Biochemist: A helical glutamate stands out on this target, a YCII-related domain-containing protein from Streptomyces, because the starting antibody Fv meets it with both hydrogen bonds and a salt bridge.

The target is: MLHLLFLHYVGSEQDASPFVEGHVAYLEQHHRDGTFLVSGQTVPAAIGGAIIAHGVDRGTIEQITEQDPFVAHGVAKYTITTITPGRVHASLADVLSV

The starting Fv is: VH: QVQLVQSGSELKKPGASVRISCKASGYTFTDYDMNWVRQAPGQGLEWMGWIDAYTGETTYAQAFTGRFVFSLDTSVNTAYLQINSLEAGDTAVYYCARLPLFFFTPEDYWGQGTLVTVSS VL: QSALTQPPSASGSPGQSVTISCTGTSSDVGSGILVSWYQQHPGSAPKLIIYENKKRPSGVPDRFSGSKSGNTASLTVSGLQAEDEADYYCSSTGLDRTAVFGGGTKLTVL

In silico complex, binder last:
């Protein structure tokens, strides 16, 4: 399963500033464990952030998003869209275990 | 390779206007903010603000609201700084810069600077 | 927006270590806020040497190190070399993409 995670700020972006170090550590942890394949800032930047996640079920990825310091402190929320990959470019087949 | 190339130095009288250009190459221009930074002679760096190259939205530092105007021409990957009603205190080097945001691959890119001299 | 406070100058002899401070408010340099450091040689544009408080971009020697405690960030240059003579600026950037620079520190290598 592949999960598309879209991060949205609740209220102002400035409210999230005190939690940025923790948020970066959270992203680094899940990049190291292989659950987060890509994370980045949207274009335009003001929309927020996005993450491509893999290797866990829907319930597990929901728990992982709740661990984000931005979510734990109520300054952001995730929208999660889960897909079963149908067509996959050959260069990604091994990464996605398909 | 990312490059920011600025227009040449300017000598102006008080009350005139100047427009500095910053032409970007080597990256998708609309994906990143363009920042402007002032450095008066012998002084430190002052962040002036940015323009969002995707939306055209601008943010100015408090000291730079009013006479300073950021703009874009996305057809030629160029950002502009216009300074109106020039004062002697506007004498400085002006940099355009793509500054790092909080993300994993920190990269900064600076123009070479444009000297504006305001003299009677 | 407030300026970050740096000492105007610092000096050391080759091979020594020098630490440059950068002090601001809790909203500029406090817990959870990311600080960057820039090096500027005369006649050149600044160059990023530290990001996210302590990380080094590729190509920056490991004798440059950063740290943060309370409302103060610190840049330490160890094994001081002649080419380290430059101006150094701290900076912080908010999530709204606003930035502030410190006043700068002129580092002299004796």
């Amino acid at each position: 399963m592949l999960h598309l995670l879209f991060l949205h700020y609740v209220g102002s972006e400035q409210d999230a500033s005190p939690f940025v170090e923790g948020h970066v550590a959270y992203l680094e942890q899940h990049h190291r464990d292989g659950t987060f394949l890509v994370s980045g800032q949207t274009v335009p930047a003001a929309i927020g952030g996005a993450i491509i996640a893999h290797g866990v079920d829907r319930g597990t990825i929901e728990q992982i998003t709740e661990q984000d310091p931005f979510v734990a402190h109520g300054v952001a929320k995730y929208t999660i869209t889960t897909i079963t990959p149908g067509r996959v470019h050959a260069s990604l087949a091994d990464v996605l275990s398909v | 390779q990312v490059q920011l190339v600025q227009s040449g130095s300017e000598l102006k009288k008080p009350g005139a206007s100047v427009r500095i250009s910053c032409k970007a190459s080597g990256y998708t221009f609309t994906d990143y903010d363009m920042n402007w930074v002032r450095q008066a002679p012998g002084q430190g760096l002052e962040w002036m603000g940015w323009i969002d190259a995707y939306t055209g939205e601008t943010t100015y530092a408090q000291a730079f609201t009013g006479r300073f105007v950021f703009s874009l021409d996305t057809s030629v990957n160029t950002a502009y700084l216009q300074i109106n009603s020039l004062e002697a205190g506007d004498t400085a080097v002006y940099y355009c810069a793509r500054l790092p945001l909080f993300f994993f691959t920190p990269e900064d890119y600076w123009g070479q600077g444009t000297l504006v001299t305001v003299s009677s | 927006q407030s300026a970050l406070t740096q000492p105007p100058s610092a000096s050391g002899s080759p091979g020594q270590s020098v630490t440059i401070s950068c002090t601001g408010t809790s909203s500029d340099v406090g817990s959870g806020i990311l600080v960057s450091w820039y090096q500027q040689h005369p006649g050149s544009a600044p160059k990023l040497i530290i990001y996210e408080n302590k990380k080094r971009p590729s190509g920056v020697p490991d004798r440059f190190s950063g740290s943060k405690s309370g409302n103060t960030a610190s840049l330490t240059v160890s094994g001081l070399q002649a080419e380290d003579e430059a101006d150094y600026y701290c900076s912080s950037t908010g999530l709204d993409r606003t930035a502030v620079f410190g006043g700068g520190t002129k580092l002299t290598v004796l």

What does the interface look like?

Structural biologist: All structures and binding effects here come from computation, not experiment. Numbering runs sequentially along each chain, with H: for heavy, L: for light and no prefix for the target. That glutamate, E21, engages L:G32, L:N53 and L:K68. Nearby, H:F102 and L:L95 cover V20, while CDR-H1 and CDR-H2 meet the loop carrying V43 and P44.

Biochemist: What happens with H:F104->L + L:G32->Y?

Structural biologist: It scores below the starting design, with no reliable pose. H:F104 only grazes S39, but L:G32 hydrogen-bonds to E21 through its backbone. A tyrosine might disturb that close approach, though either replacement could be responsible.

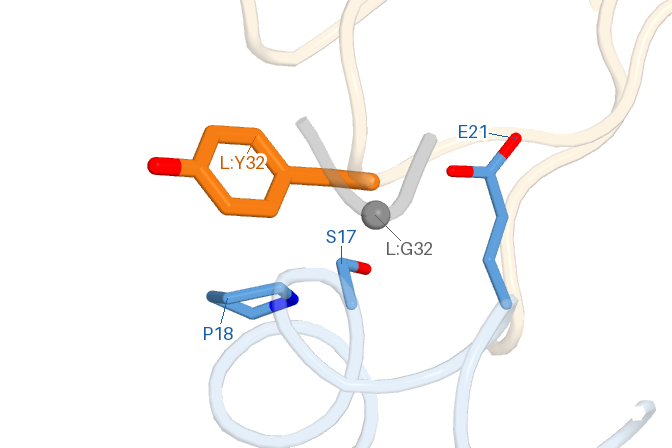
L:G32->Y beside S17, P18 and E21, with the old side chain gray, the new one orange and target residues blue. Dashes in these pictures mark polar contacts in a single prediction; some don't hold up in repeat predictions, and the text doesn't count them.

Biochemist: And H:F102->E + L:G32->Y + L:L95->V?

Structural biologist: The calculation strongly disfavors it and cannot place the antibody confidently. H:F102 normally lies against V20 and H23, where burying a carboxylate would probably be costly. The candidate also alters the glycine again and shortens L:L95, which contacts Y9, E13, A16 and V20.

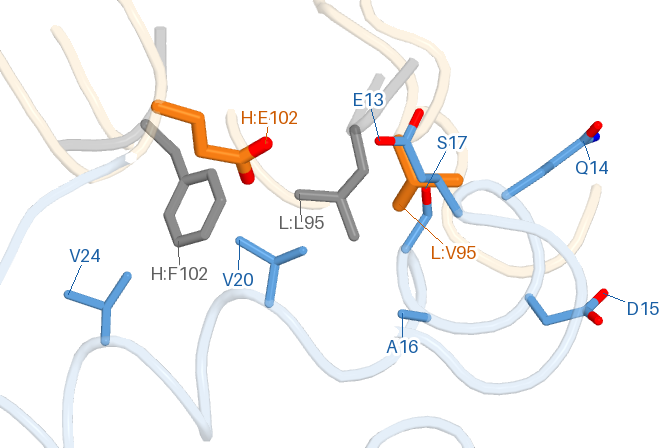
L:L95->V and H:F102->E, laid onto the earlier pose, with E13, A16, S17 and V20 among the target residues.

Biochemist: How does H:T30->A + H:T55->N + L:S31->D fare?

Structural biologist: Far below the starting design, without a dependable pose. H:T30 merely brushes V43, H:T55 rests on P44, and L:S31 skims P18 and E21. Asparagine may suit the proline less well, or aspartate may repel E21.

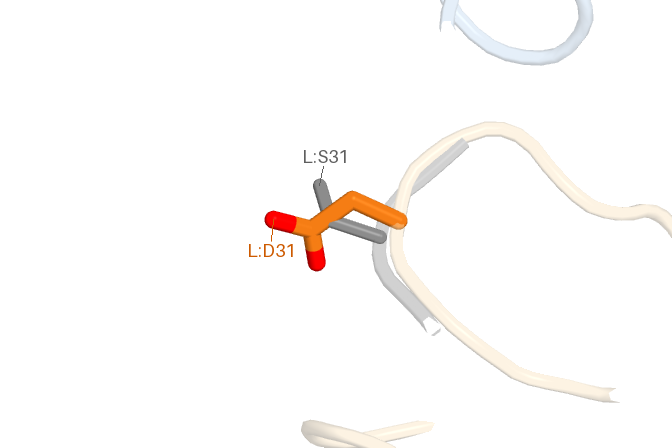
L:S31->D, with no target residue close enough to be drawn.

Biochemist: What about H:F103->G + L:R97->W, in the two CDR3 loops?

Structural biologist: This is expected to reduce affinity sharply, and the binding arrangement becomes uncertain. Glycine removes a ring just reaching Q41 and may loosen CDR-H3. Tryptophan might not fit where the flexible L:R97 lies along A45.

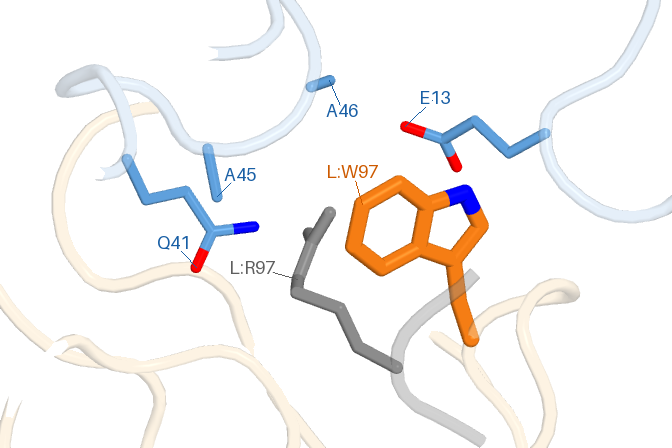
L:R97->W, laid onto the earlier pose, with E13, Q41, A45 and A46.

Biochemist: And L:I33->Y + L:K54->S?

Structural biologist: The modelled interaction gets much weaker, and no convincing pose emerges. L:I33 contacts S17, while L:K54 has no steady target partner. Those contacts don't explain the loss.

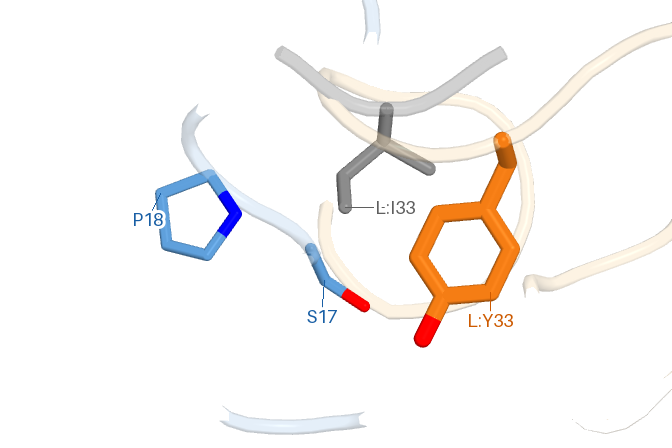
L:I33->Y near S17 and P18.

Biochemist: What does H:Y54->F + H:F102->Y do?

Structural biologist: It scores about level with the starting design, which remains the current lead. H:F54 still covers V43 and P44, so the hydroxyl appears dispensable. H:Y102 keeps V20 and H23 and adds V24. Either ring seems acceptable at both positions.

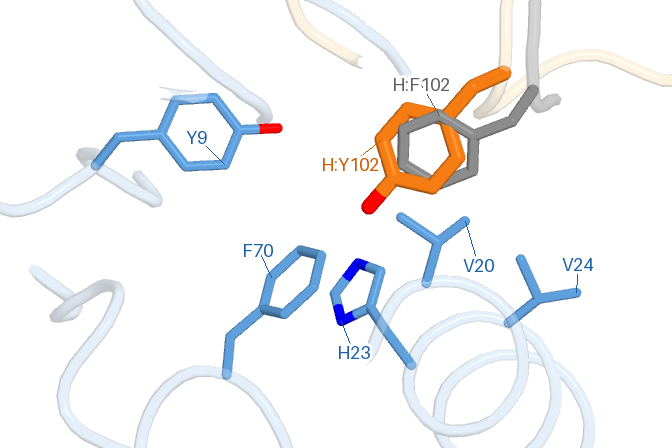
H:F102->Y among Y9, V20, H23, V24 and F70.

Biochemist: And H:T30->S + L:I33->L?

Structural biologist: Predicted affinity is essentially unchanged, and neither replacement is kept. Serine brushes V43 as threonine does, and leucine meets S17 as isoleucine does.

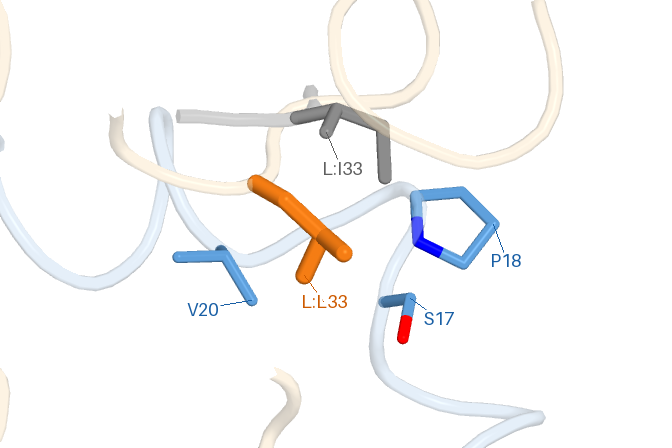
L:I33->L with S17, P18 and V20.

Biochemist: How about H:F103->W + L:G94->A + L:L95->V?

Structural biologist: The calculation favors it, making it the current lead. Where H:F103 only grazes Q41, tryptophan spreads across L27, G40, Q41 and G49. Glycines have no side chain, which plausibly leaves room for a broad ring. L:V95 keeps Y9, E13 and A16 and trades V20 for S17, adding a backbone hydrogen bond there. L:A94 makes a faint new contact with S17, and H:F102 gains F70. The three replacements share the credit.

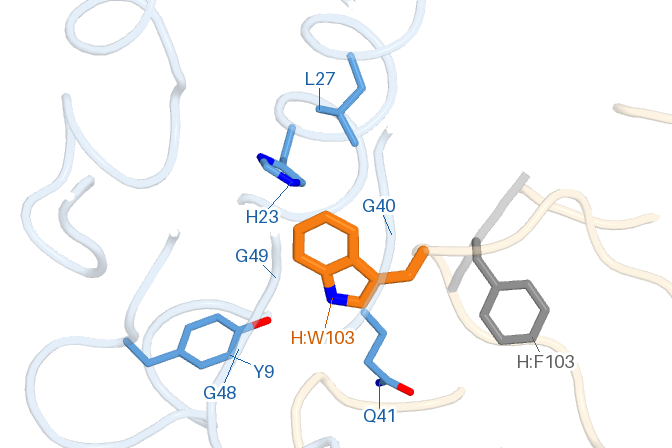
H:F103->W with Y9, H23, L27, G40, Q41, G48 and G49.

Biochemist: From there, what comes of H:W103->M + L:V95->Y?

Structural biologist: It falls far below the current lead and has no trustworthy pose. Methionine lacks the flat face tryptophan offers the strand glycines, and tyrosine may be too large for valine's niche between Y9 and the helix.

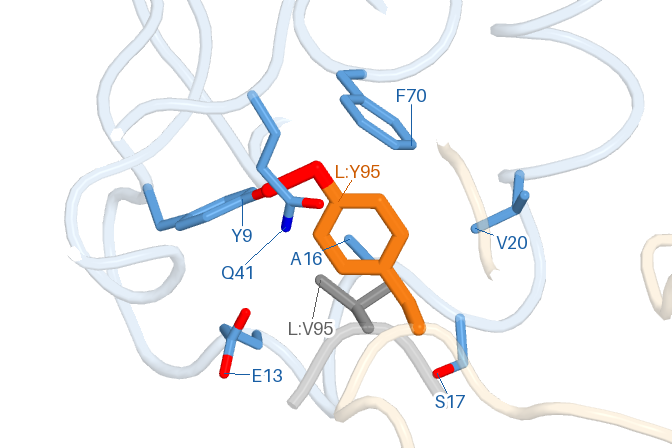
L:V95->Y with target residues including Y9, E13, A16, S17 and V20.

Biochemist: And H:T55->Y + L:S31->V + L:D96->Y?

Structural biologist: That is heavily disfavored by the calculation, which settles on no clear pose. In the current lead, H:T55 meets P44, L:S31 skims P18, and L:D96 lies against E13. All three get bulkier, so crowding is possible, but I can't say where.

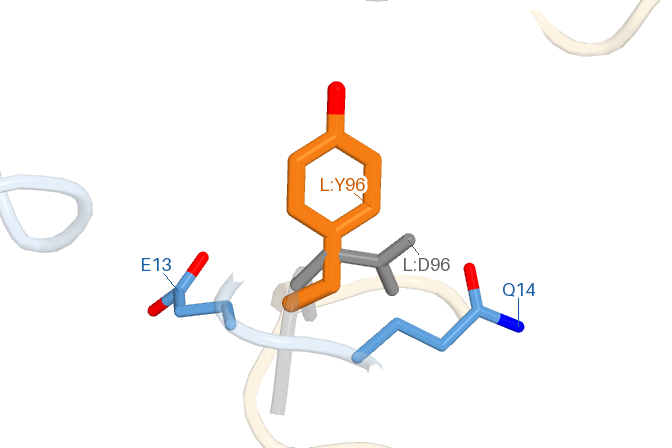
L:D96->Y near E13 and Q14.

Biochemist: What about H:D52->E + L:I33->Y?

Structural biologist: The modelled interaction gets stronger, and both are carried forward. H:D52 hardly reaches P44 and A45, whereas the longer glutamate settles against P44 and hydrogen-bonds to the A45 backbone. L:Y33 keeps S17 and adds P18, and aromatic rings often pair well with proline. This same tyrosine is disfavored alongside L:K54->S in the starting design, so its partners or its background evidently matter.

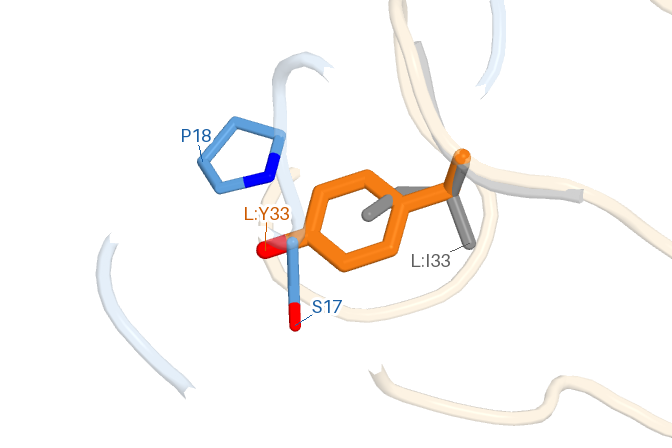
L:I33->Y beside S17 and P18.

Biochemist: And L:Y33->H + L:N53->G?

Structural biologist: A large drop in affinity is expected, and the pose is unresolved. Histidine offers a smaller, more polar ring to S17 and P18, while glycine cannot make the side-chain hydrogen bond from L:N53 to E21. Either could matter.

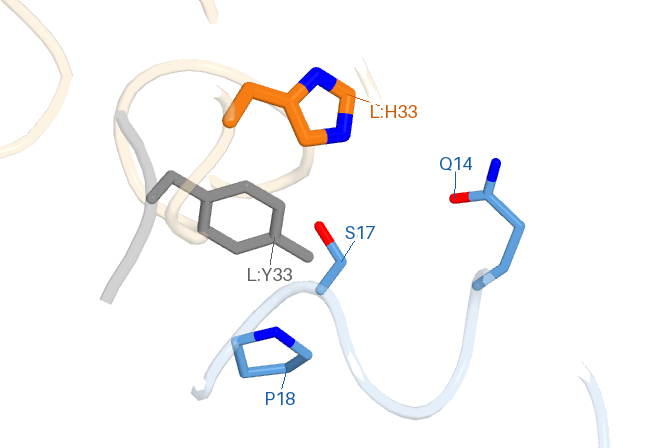
L:Y33->H with Q14, S17 and P18.

Biochemist: How does H:D31->F + H:L101->F compare?

Structural biologist: It scores above the current lead and takes its place. By this stage H:D31 only brushes V43, and H:L101 is at the fringe of Q41. Each phenylalanine makes a firm contact with the same partner. The rings probably bury more surface, and a nonpolar side chain suits valine better than a charged one.

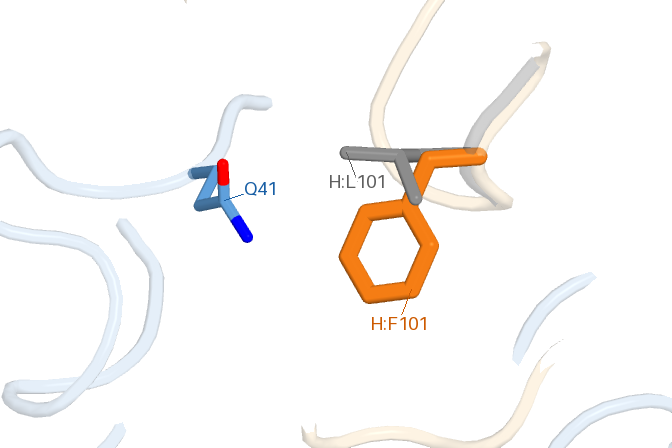
H:L101->F beside Q41.

Biochemist: What about H:F101->L + L:Y33->L + L:V95->L?

Structural biologist: The modelled interaction weakens greatly. H:L101 retreats to a light touch on Q41, and L:L33 loses P18 and scarcely reaches S17. L:L95 regains V20 but gives up Y9 and S17, including the hydrogen bond. H:F102 also loses V20 and F70, and L:D96 loses E13. A restored salt bridge from L:K68 to E21 doesn't compensate for what looks like a general loosening.

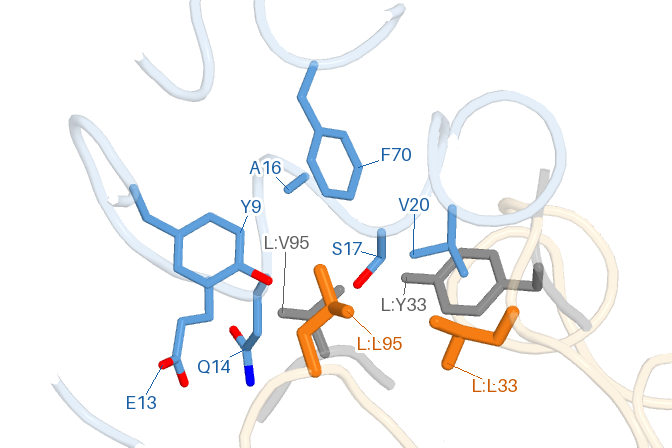
L:V95->L and L:Y33->L with target residues including Y9, E13, A16, S17, V20 and F70.

Biochemist: And L:S31->K + L:Y33->G?

Structural biologist: It is disfavored by the calculation. Glycine gives up tyrosine's contact with P18 and only grazes S17. Lysine skims P18, as serine does, and S17 too. L:D96 gains contact and a hydrogen bond with Q14, apparently too little to make up for the missing ring.

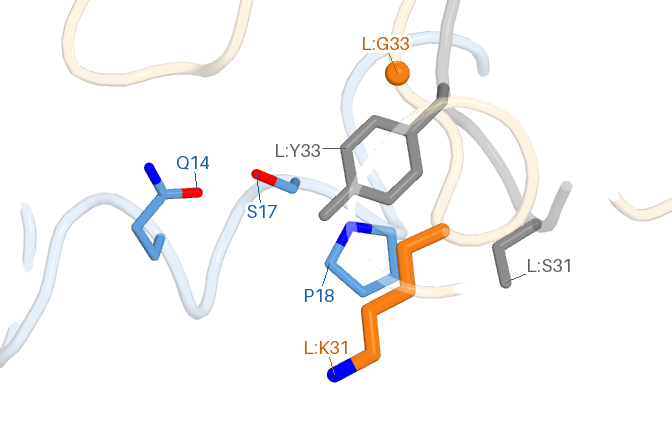
L:Y33->G and L:S31->K with Q14, S17 and P18.

Biochemist: Which design is best overall?

Structural biologist: The one carrying H:D31->F + H:D52->E + H:L101->F + H:F103->W + L:I33->Y + L:G94->A + L:L95->V. It scores far above the start, with a confidently predicted interface in which H:W103 also hydrogen-bonds to Y9.

Its sequence is: VH: QVQLVQSGSELKKPGASVRISCKASGYTFTFYDMNWVRQAPGQGLEWMGWIEAYTGETTYAQAFTGRFVFSLDTSVNTAYLQINSLEAGDTAVYYCARLPFFWFTPEDYWGQGTLVTVSS VL: QSALTQPPSASGSPGQSVTISCTGTSSDVGSGYLVSWYQQHPGSAPKLIIYENKKRPSGVPDRFSGSKSGNTASLTVSGLQAEDEADYYCSSTAVDRTAVFGGGTKLTVL

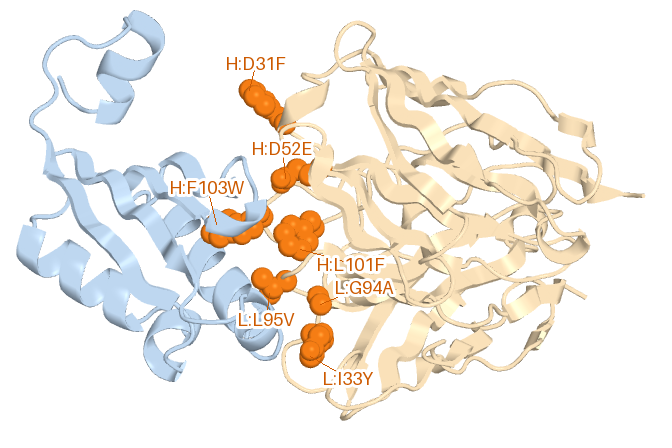
The whole final complex, with the target pale blue, the binder pale orange and side chains that differ from the start as orange spheres.

Biochemist: So what does this target want from a binder?

Structural biologist: The predictions favor an aromatic CDR-H3: phenylalanine at H:101 against Q41, phenylalanine or tyrosine at H:102 against V20 and H23, and tryptophan at H:103 over the strand glycines. The V43–A45 loop suits rings at H:31 and H:54, with glutamate at H:52 reaching its backbone. Along the helix, they favor compact valine at L:95 and, in this background, tyrosine at L:33 over S17 and P18. The best design retains L:G32 and L:N53 for hydrogen bonds to E21, and L:K55 for a salt bridge with E28.

The calculations argue against charge at H:102, losing the ring at H:103, bulk at L:32 or L:95, and replacing H:T55 or L:R97. Since replacements always come in groups, each of these preferences is an inference.